User: The target is a glycoside hydrolase from Mycolicibacterium agri: MQVDTILAARAVSAAFPEILDIGGVRSDPLKWHPHGLAIDVMIPNARSEEGKALGDSVLAYVLANAERFGVVHAIWRQTIYRPDGSKRVMKSRGSDTANHYDHVHVATKGGGYPSEGQTFLR

The starting nanobody, numbered sequentially along its chain, is: QVQLVESGGGLVQSGDSLRLSCTASGRISDLDNVGWYRQAPGKRRELVADINSNGKPLYADSVKGRFTISRDNTKDTVYLQMNSLKPEDTAVYYCNADNFDERRDYWGKGTQVTVSS

Predicted complex (target, then binder):
């Protein structure tokens, strides 16, 4: 993962102990995950009231810290959000995972890959 | 499908300016993100600048204040104005665009930018 993506992942993990799984680099038709520019914050019991509230809180947190994390966009519950306050409802892909109902997707500007001795600050 | 064609690369001196253009075969107003990535020898591809469908730009820290991204939806073209070029800006510059609803990523073939000291 690139440096801003690592920072976002660490900050979310620290802020939300309920989060048990954060995905990163994976194959995808879009560049964000394969190029180390995105994380998937998996939401436990995402369809429950508590899960929905947790996902909403993770989303709000990353958008409020968008400059610090270099956030380009975030996706939660079929809606793409941008740091400028805009949002767009996406077309349905027919499943909860494809529609981002079970995770919060966070994309960053990357900032390059960590070099030896690089320190990540909060 | 959308095809992206870059132009404007070349060899320049440190401190010079270049303007890159990326022309799309489709409407860039229908794309969620359009932008520029670069790959220097021995390094991985990195974001340089992105401009979203609302016209809001975002820049890598290493180019902020020196580079300006813009778009012209009537020409389906995205520009990267590169000022105060440095040798570390030497790379192949790739145009990229995406569409979340189509789940499609489009890449140009790249244009070489070389900045000599």
């Amino acid at each position: 993962m690139q440096v801003d993506t690592i920072l976002a992942a660490r900050a979310v993990s620290a802020a939300f102990p309920e989060i048990l799984d954060i995905g990163g680099v994976r194959s995808d038709p879009l560049k964000w995950h394969p190029h180390g520019l995105a994380i998937d914050v998996m939401i436990p019991n995402a369809r429950s009231e508590e899960g929905k509230a947790l996902g909403d809180s993770v989303l709000a947190y990353v958008l409020a810290n968008a400059e610090r994390f270099g956030v380009v966009h975030a996706i939660w519950r079929q809606t793409i959000y941008r740091p400028d306050g805009s949002k767009r409802v996406m077309k349905s892909r027919g499943s909860d995972t494809a529609n981002h109902y079970d995770h919060v997707h966070v994309a960053t500007k990357g900032g390059g890959y960590p070099s030896e001795g690089q320190t990540f600050l909060r | 499908q959308v095809q992206l064609v870059e132009s404007g690369g070349g060899l320049v001196q440190s401190g010079d300016s270049l303007r890159l253009s990326c022309t799309a075969s489709g409407r860039i107003s229908d794309l969620d993100n359009v932008g520029w990535y670069r790959q220097a020898p021995g390094k991985r591809r990195e974001l340089v600048a992105d401009i979203n469908s609302n016209g809001k730009p975002l820049y890598a820290d290493s180019v902020k204040g020196r580079f300006t991204i813009s778009r012209d939806n009537t020409k389906d073209t995205v520009y990267l104005q590169m000022n105060s070029l440095k040798p570390e800006d030497t790379a192949v510059y790739y145009c990229n665009a995406d569409n979340f609803d189509e789940r499609r990523d489009y890449w140009g073939k790249g244009t070489q930018v070389t900045v000599s000291s």

All structures and outcomes here are computed, not measured in experiments.

Suppose someone changes binder tyrosine 59 to phenylalanine. Its backbone hydrogen-bonds to target Lys109. Is that an upgrade for binding?

Model: No, more of a wash in the predictions. Phe59 only grazes target Lys109, and the lost bond seems to matter little. The starting design remains the incumbent.

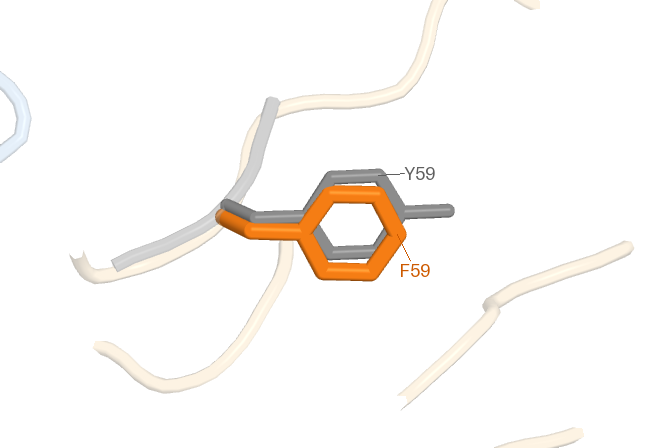
Binder tyrosine 59 to phenylalanine, old side chain gray and new orange, with no target residue (otherwise blue) close enough to draw. Only one of the repeated predictions is pictured each time, with dashes for its possible hydrogen bonds; only those that persist from model to model count as bonds in the text.

User: Rate binder aspartate 32 to arginine plus asparagine 52 to arginine: helps, hurts, or neutral? Asp32 forms salt bridges with target Arg82 and Arg88, and Asn52 rests against that same Arg82.

Model: Hurts predicted binding badly. Binder Arg32 sits near target Arg88, and binder Arg52 near target Arg82. Repulsion between these positive charges probably outweighs Arg52's new bonds to target Asp84 and Ser86, though neither edit can be blamed alone.

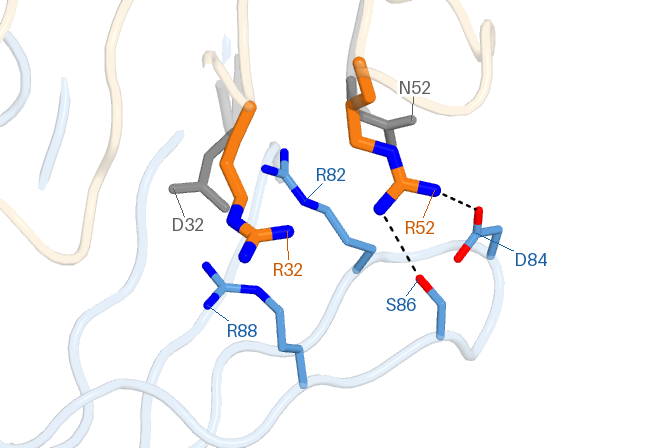
Binder aspartate 32 and asparagine 52 to arginine, with target Arg82, Asp84, Ser86 and Arg88.

User: Binder Asn33 lies against target Trp32. Describe the change in predicted affinity from asparagine 33 to isoleucine.

Model: Predicted affinity falls. Ile33 still meets target Trp32, while binder Asp105 loses its packing and salt bridge with target Lys31. The branched side chain may unsettle its surroundings, but the contacts give no firm explanation.

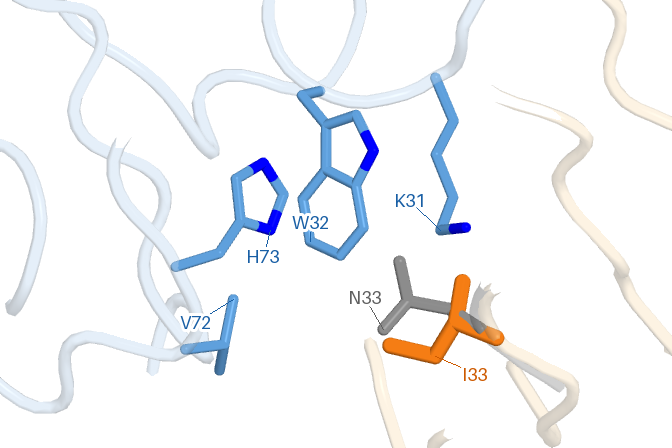
Binder asparagine 33 to isoleucine, with target Lys31, Trp32, Val72 and His73.

User: Binder Asp101 pairs with target Arg88 and hydrogen-bonds to target Lys91 and Arg93, while binder Asp105 pairs with target Lys31. Would a design with aspartate 101 to glycine and aspartate 105 to glutamate outcompete the incumbent?

Model: No, it is predicted to lose by a wide margin. Glu105 keeps the aspartate's contacts, whereas Gly101 gives up the salt bridge and hydrogen bonds. That makes the glycine the likelier cause, although the edits are not separated.

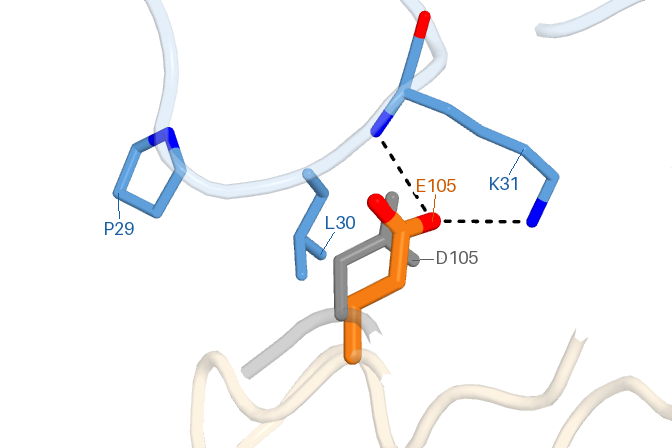
Binder aspartate 105 to glutamate, with target Pro29, Leu30 and Lys31.

User: So if I introduce binder aspartate 105 to serine, does binding go down? Besides its salt bridge, the aspartate touches target Leu30 and bonds to the backbone of target Lys31.

Model: No, predicted binding goes up, and this design becomes the incumbent. Ser105 loses the salt bridge but keeps the hydrogen bond and adds a backbone-to-backbone one with target Pro29. Binder Asp98 and Arg103 now reach target Leu30, and binder Tyr37 meets target Leu37. The smaller side chain may let the CDR3 loop settle closer.

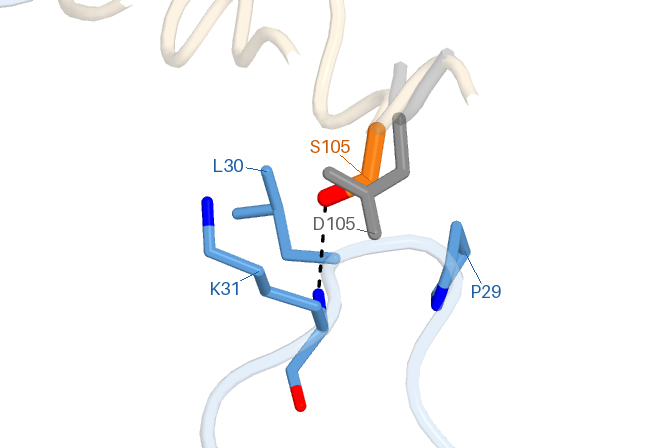
Binder aspartate 105 to serine, with target Pro29, Leu30 and Lys31.

User: Binder Asp30, in CDR1, has no lasting contact with the target. Does aspartate 30 to serine help or hurt?

Model: Neither, by prediction. Serine is equally uninvolved, which probably explains the tie.

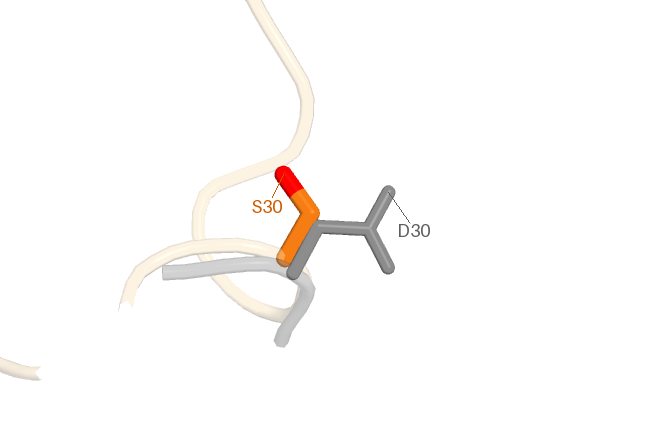
Binder aspartate 30 to serine, with no target residue near enough to draw.

User: Suppose someone changes binder tyrosine 59 to histidine. In the incumbent, the tyrosine only brushes target Lys109. Is that an upgrade?

Model: No, the predictions call it a wash. His59 brushes the same lysine, so the type of ring here seems unimportant.

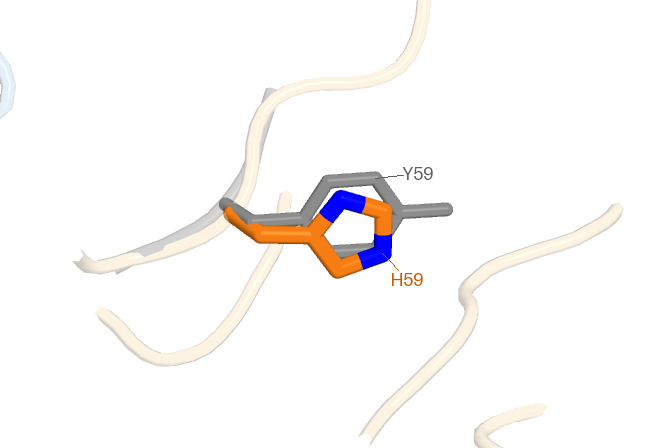
Binder tyrosine 59 to histidine, with no target residue near enough to draw.

User: Rate binder phenylalanine 100 to leucine: helps, hurts, or neutral? This CDR3 ring nestles against target Leu30, Trp32, His73 and Ile80.

Model: Neutral for predicted binding, so the incumbent stays. Leu100 retains only the contact with target Leu30 and a hydrogen bond from its backbone to target Arg93, suggesting that the ring's wider reach is dispensable.

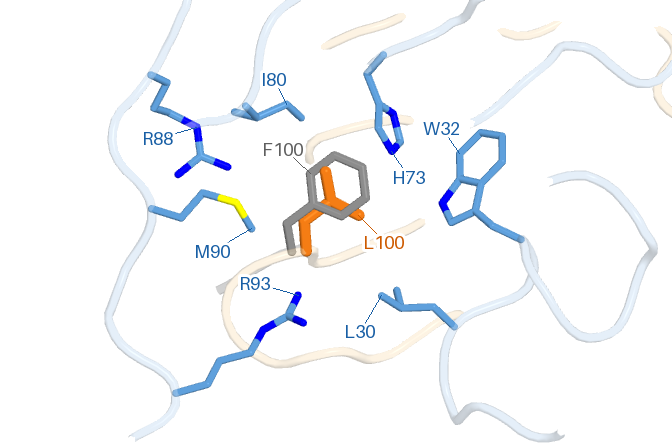
Binder phenylalanine 100 to leucine, with target Leu30, Trp32, His73, Ile80 and Arg93.

User: Binder Leu58 leans on target Val72 and Lys109, and binder Arg104 skims target Pro29 and Leu30. Describe the change in predicted affinity from leucine 58 to methionine plus arginine 104 to lysine.

Model: Predicted affinity holds steady, and neither edit is kept. Both new residues reproduce the old contacts, probably because one stays hydrophobic and the other positive.

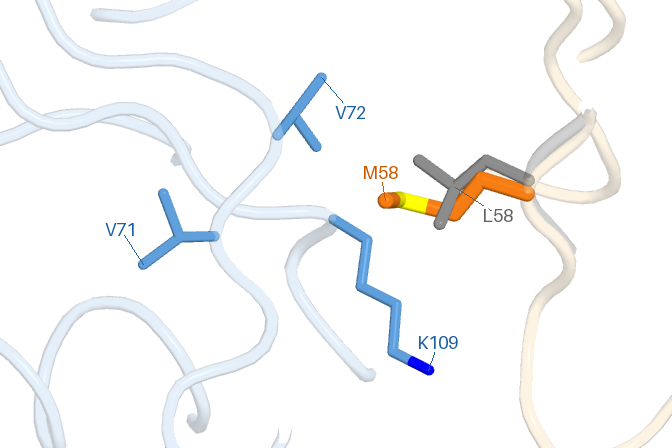
Binder leucine 58 to methionine, with target Val71, Val72 and Lys109.

User: Binder Asp98, in CDR3, forms a salt bridge with target Lys31, hydrogen-bonds to target Trp32 and touches target Leu30. Would aspartate 98 to tyrosine outcompete the incumbent?

Model: No, it is expected to lose heavily. No reliable bound arrangement emerges, so the new contacts are unknown. A bulky neutral ring plausibly crowds the site while depriving the lysine of its charge partner.

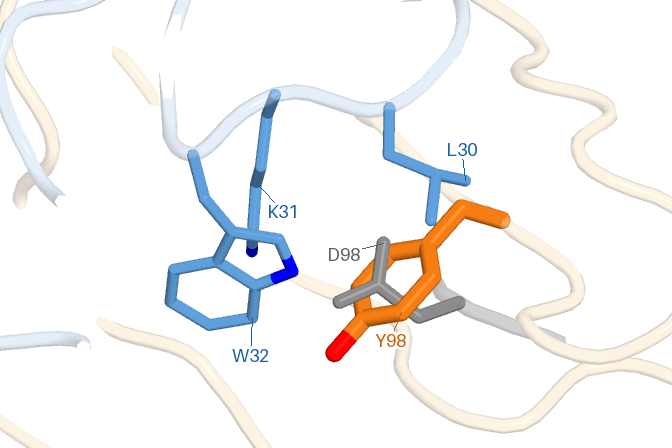
Binder aspartate 98 to tyrosine, with target Leu30, Lys31 and Trp32.

User: So if I introduce binder aspartate 98 to phenylalanine, replacing that same partner of target Lys31 and Trp32, does binding go down?

Model: Yes, predicted binding drops sharply, again without a trustworthy placement. Rings fail with or without a hydroxyl, suggesting that this spot needs the small size, the negative charge, or both.

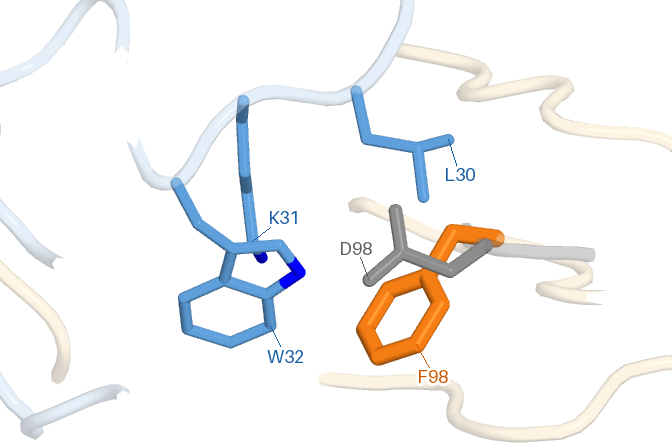
Binder aspartate 98 to phenylalanine, with target Leu30, Lys31 and Trp32.

User: Does binder leucine 58 to tyrosine help or hurt? This CDR2 leucine contacts target Val72 and Lys109.

Model: It helps predicted binding, and joins Ser105 in the new incumbent. Tyr58 rests on target Val72 alone, but binder Asn54 gains a hydrogen bond to target Asp84, and the backbone of binder Tyr59 regains its bond to target Lys109. The ring may seat CDR2 better than leucine or methionine does.

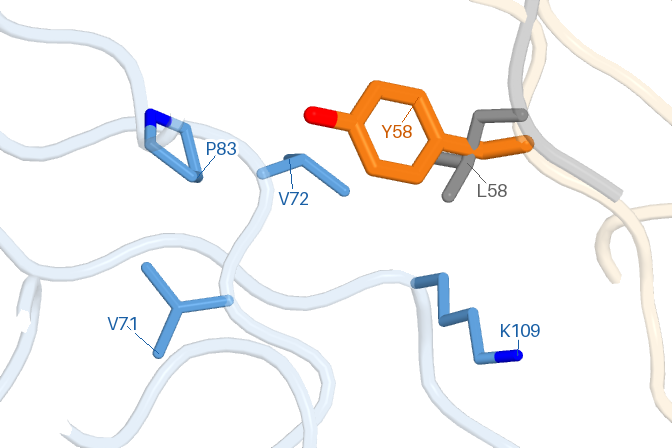
Binder leucine 58 to tyrosine, with target Val71, Val72, Pro83 and Lys109.

User: Suppose someone adds binder aspartate 30 to serine to this incumbent, where the aspartate still lacks a stable target contact. Is that an upgrade?

Model: No, another predicted wash. Ser30 finds no partner either, so the charge here appears to contribute little.

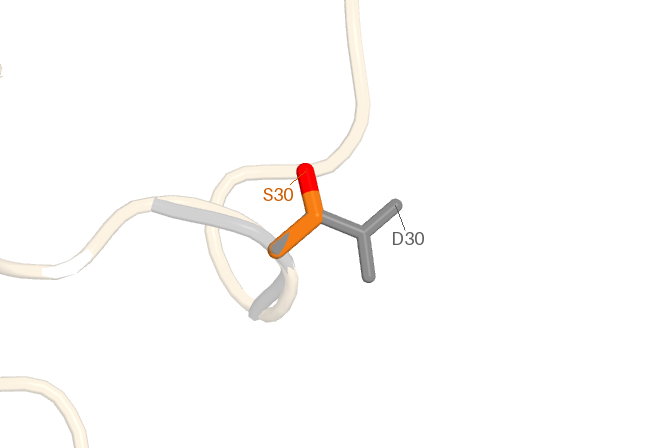
Binder aspartate 30 to serine, with no target residue within drawing range.

User: Rate binder phenylalanine 100 to leucine on this incumbent: helps, hurts, or neutral? The ring still meets target Leu30, Trp32, His73 and Ile80.

Model: Neutral again in the predictions, so it is not adopted. Leu100 holds on to target Leu30 and Arg93, which apparently suffices, even though binder Trp107 loses touch with target His35.

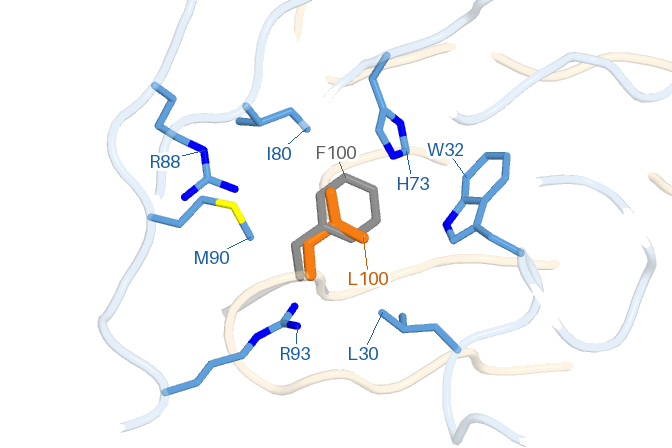
Binder phenylalanine 100 to leucine, with target Leu30, Trp32, His73, Ile80 and Arg93.

User: Binder Leu31, in CDR1, makes no consistent target contact. Describe the change in predicted affinity from leucine 31 to phenylalanine.

Model: Predicted affinity holds steady, probably because the ring does not engage the target either. Packing of binder Asp98 against target Trp32 and binder Trp107 against target His35 disappears at no evident cost. The incumbent stands.

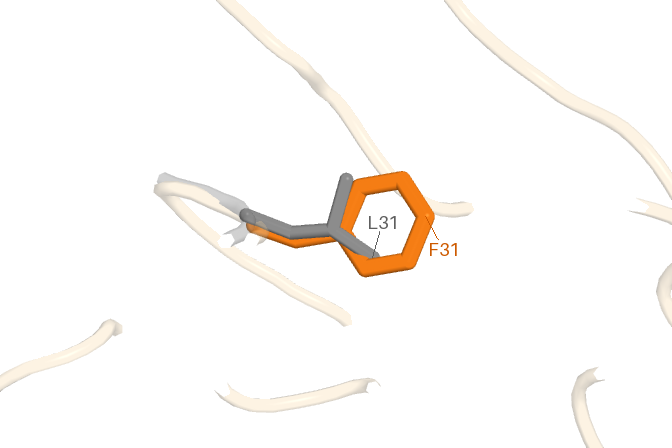
Binder leucine 31 to phenylalanine, with no target residue within drawing range.

User: Would binder proline 57 to leucine plus phenylalanine 100 to leucine outcompete the incumbent? Pro57, in CDR2, has no regular target partner, while Phe100 touches target Leu30, Trp32, His73 and Ile80.

Model: Yes, it is predicted to, and both edits are kept. Leu57 makes no lasting contact, Leu100 retains target Leu30 and Arg93, and binder Glu46 gains contact with target Tyr113. Since Leu100 alone is neutral, the gain seems to need Leu57, by itself or in combination. Removing proline may relax the backbone, but the contacts do not clearly explain the result.

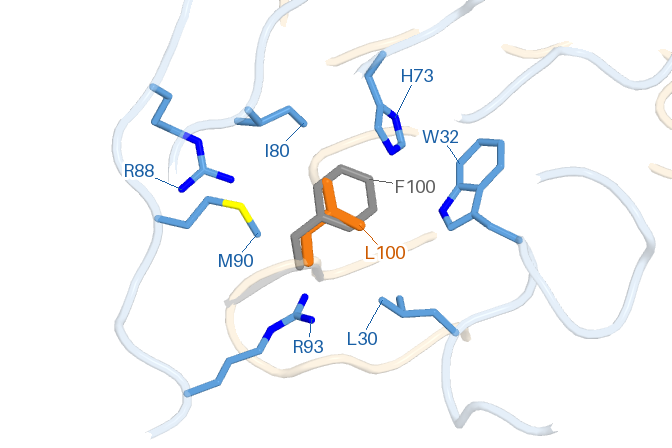
Binder phenylalanine 100 to leucine, with target Leu30, Trp32, His73, Ile80 and Arg93.

User: Which design is best overall?

Model: The one combining proline 57 to leucine, leucine 58 to tyrosine, phenylalanine 100 to leucine and aspartate 105 to serine. Its interface is confidently modelled, and its predicted binding is far better than the starting design's: QVQLVESGGGLVQSGDSLRLSCTASGRISDLDNVGWYRQAPGKRRELVADINSNGKLYYADSVKGRFTISRDNTKDTVYLQMNSLKPEDTAVYYCNADNLDERRSYWGKGTQVTVSS

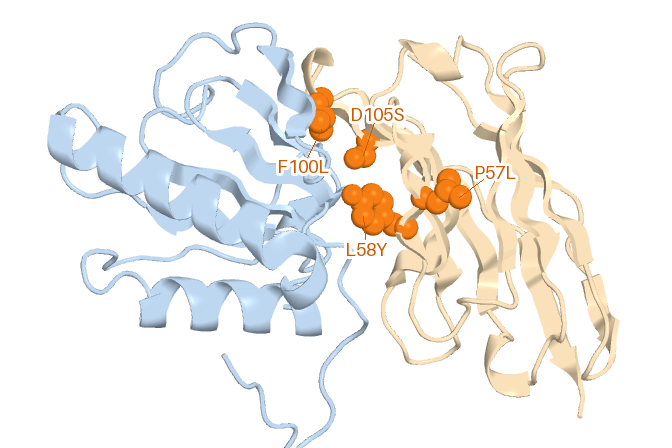
The final complex, target pale blue and binder pale orange, with the changed side chains as orange spheres.

User: What does this target want from a binder?

Model: The predictions favor acidic binder side chains facing the target's positive ones: Asp98 at target Lys31, Asp32 and Asp101 at target Arg88, and Asp61 at target Lys109. They also favor small polar residues at binder positions 52 to 54, beside target Arg82, Asp84 and Ser86, and serine at binder 105, against the target backbone. Tyrosine at binder 58 suits target Val72, and leucine at binder 100 suffices against target Leu30, doing best alongside binder Leu57.

Binder positions 30, 31 and 59 appear indifferent to the edits tried. The predictions disfavor aromatic rings at binder 98, isoleucine at 33, paired arginines at 32 and 52, and glycine at 101 combined with glutamate at 105.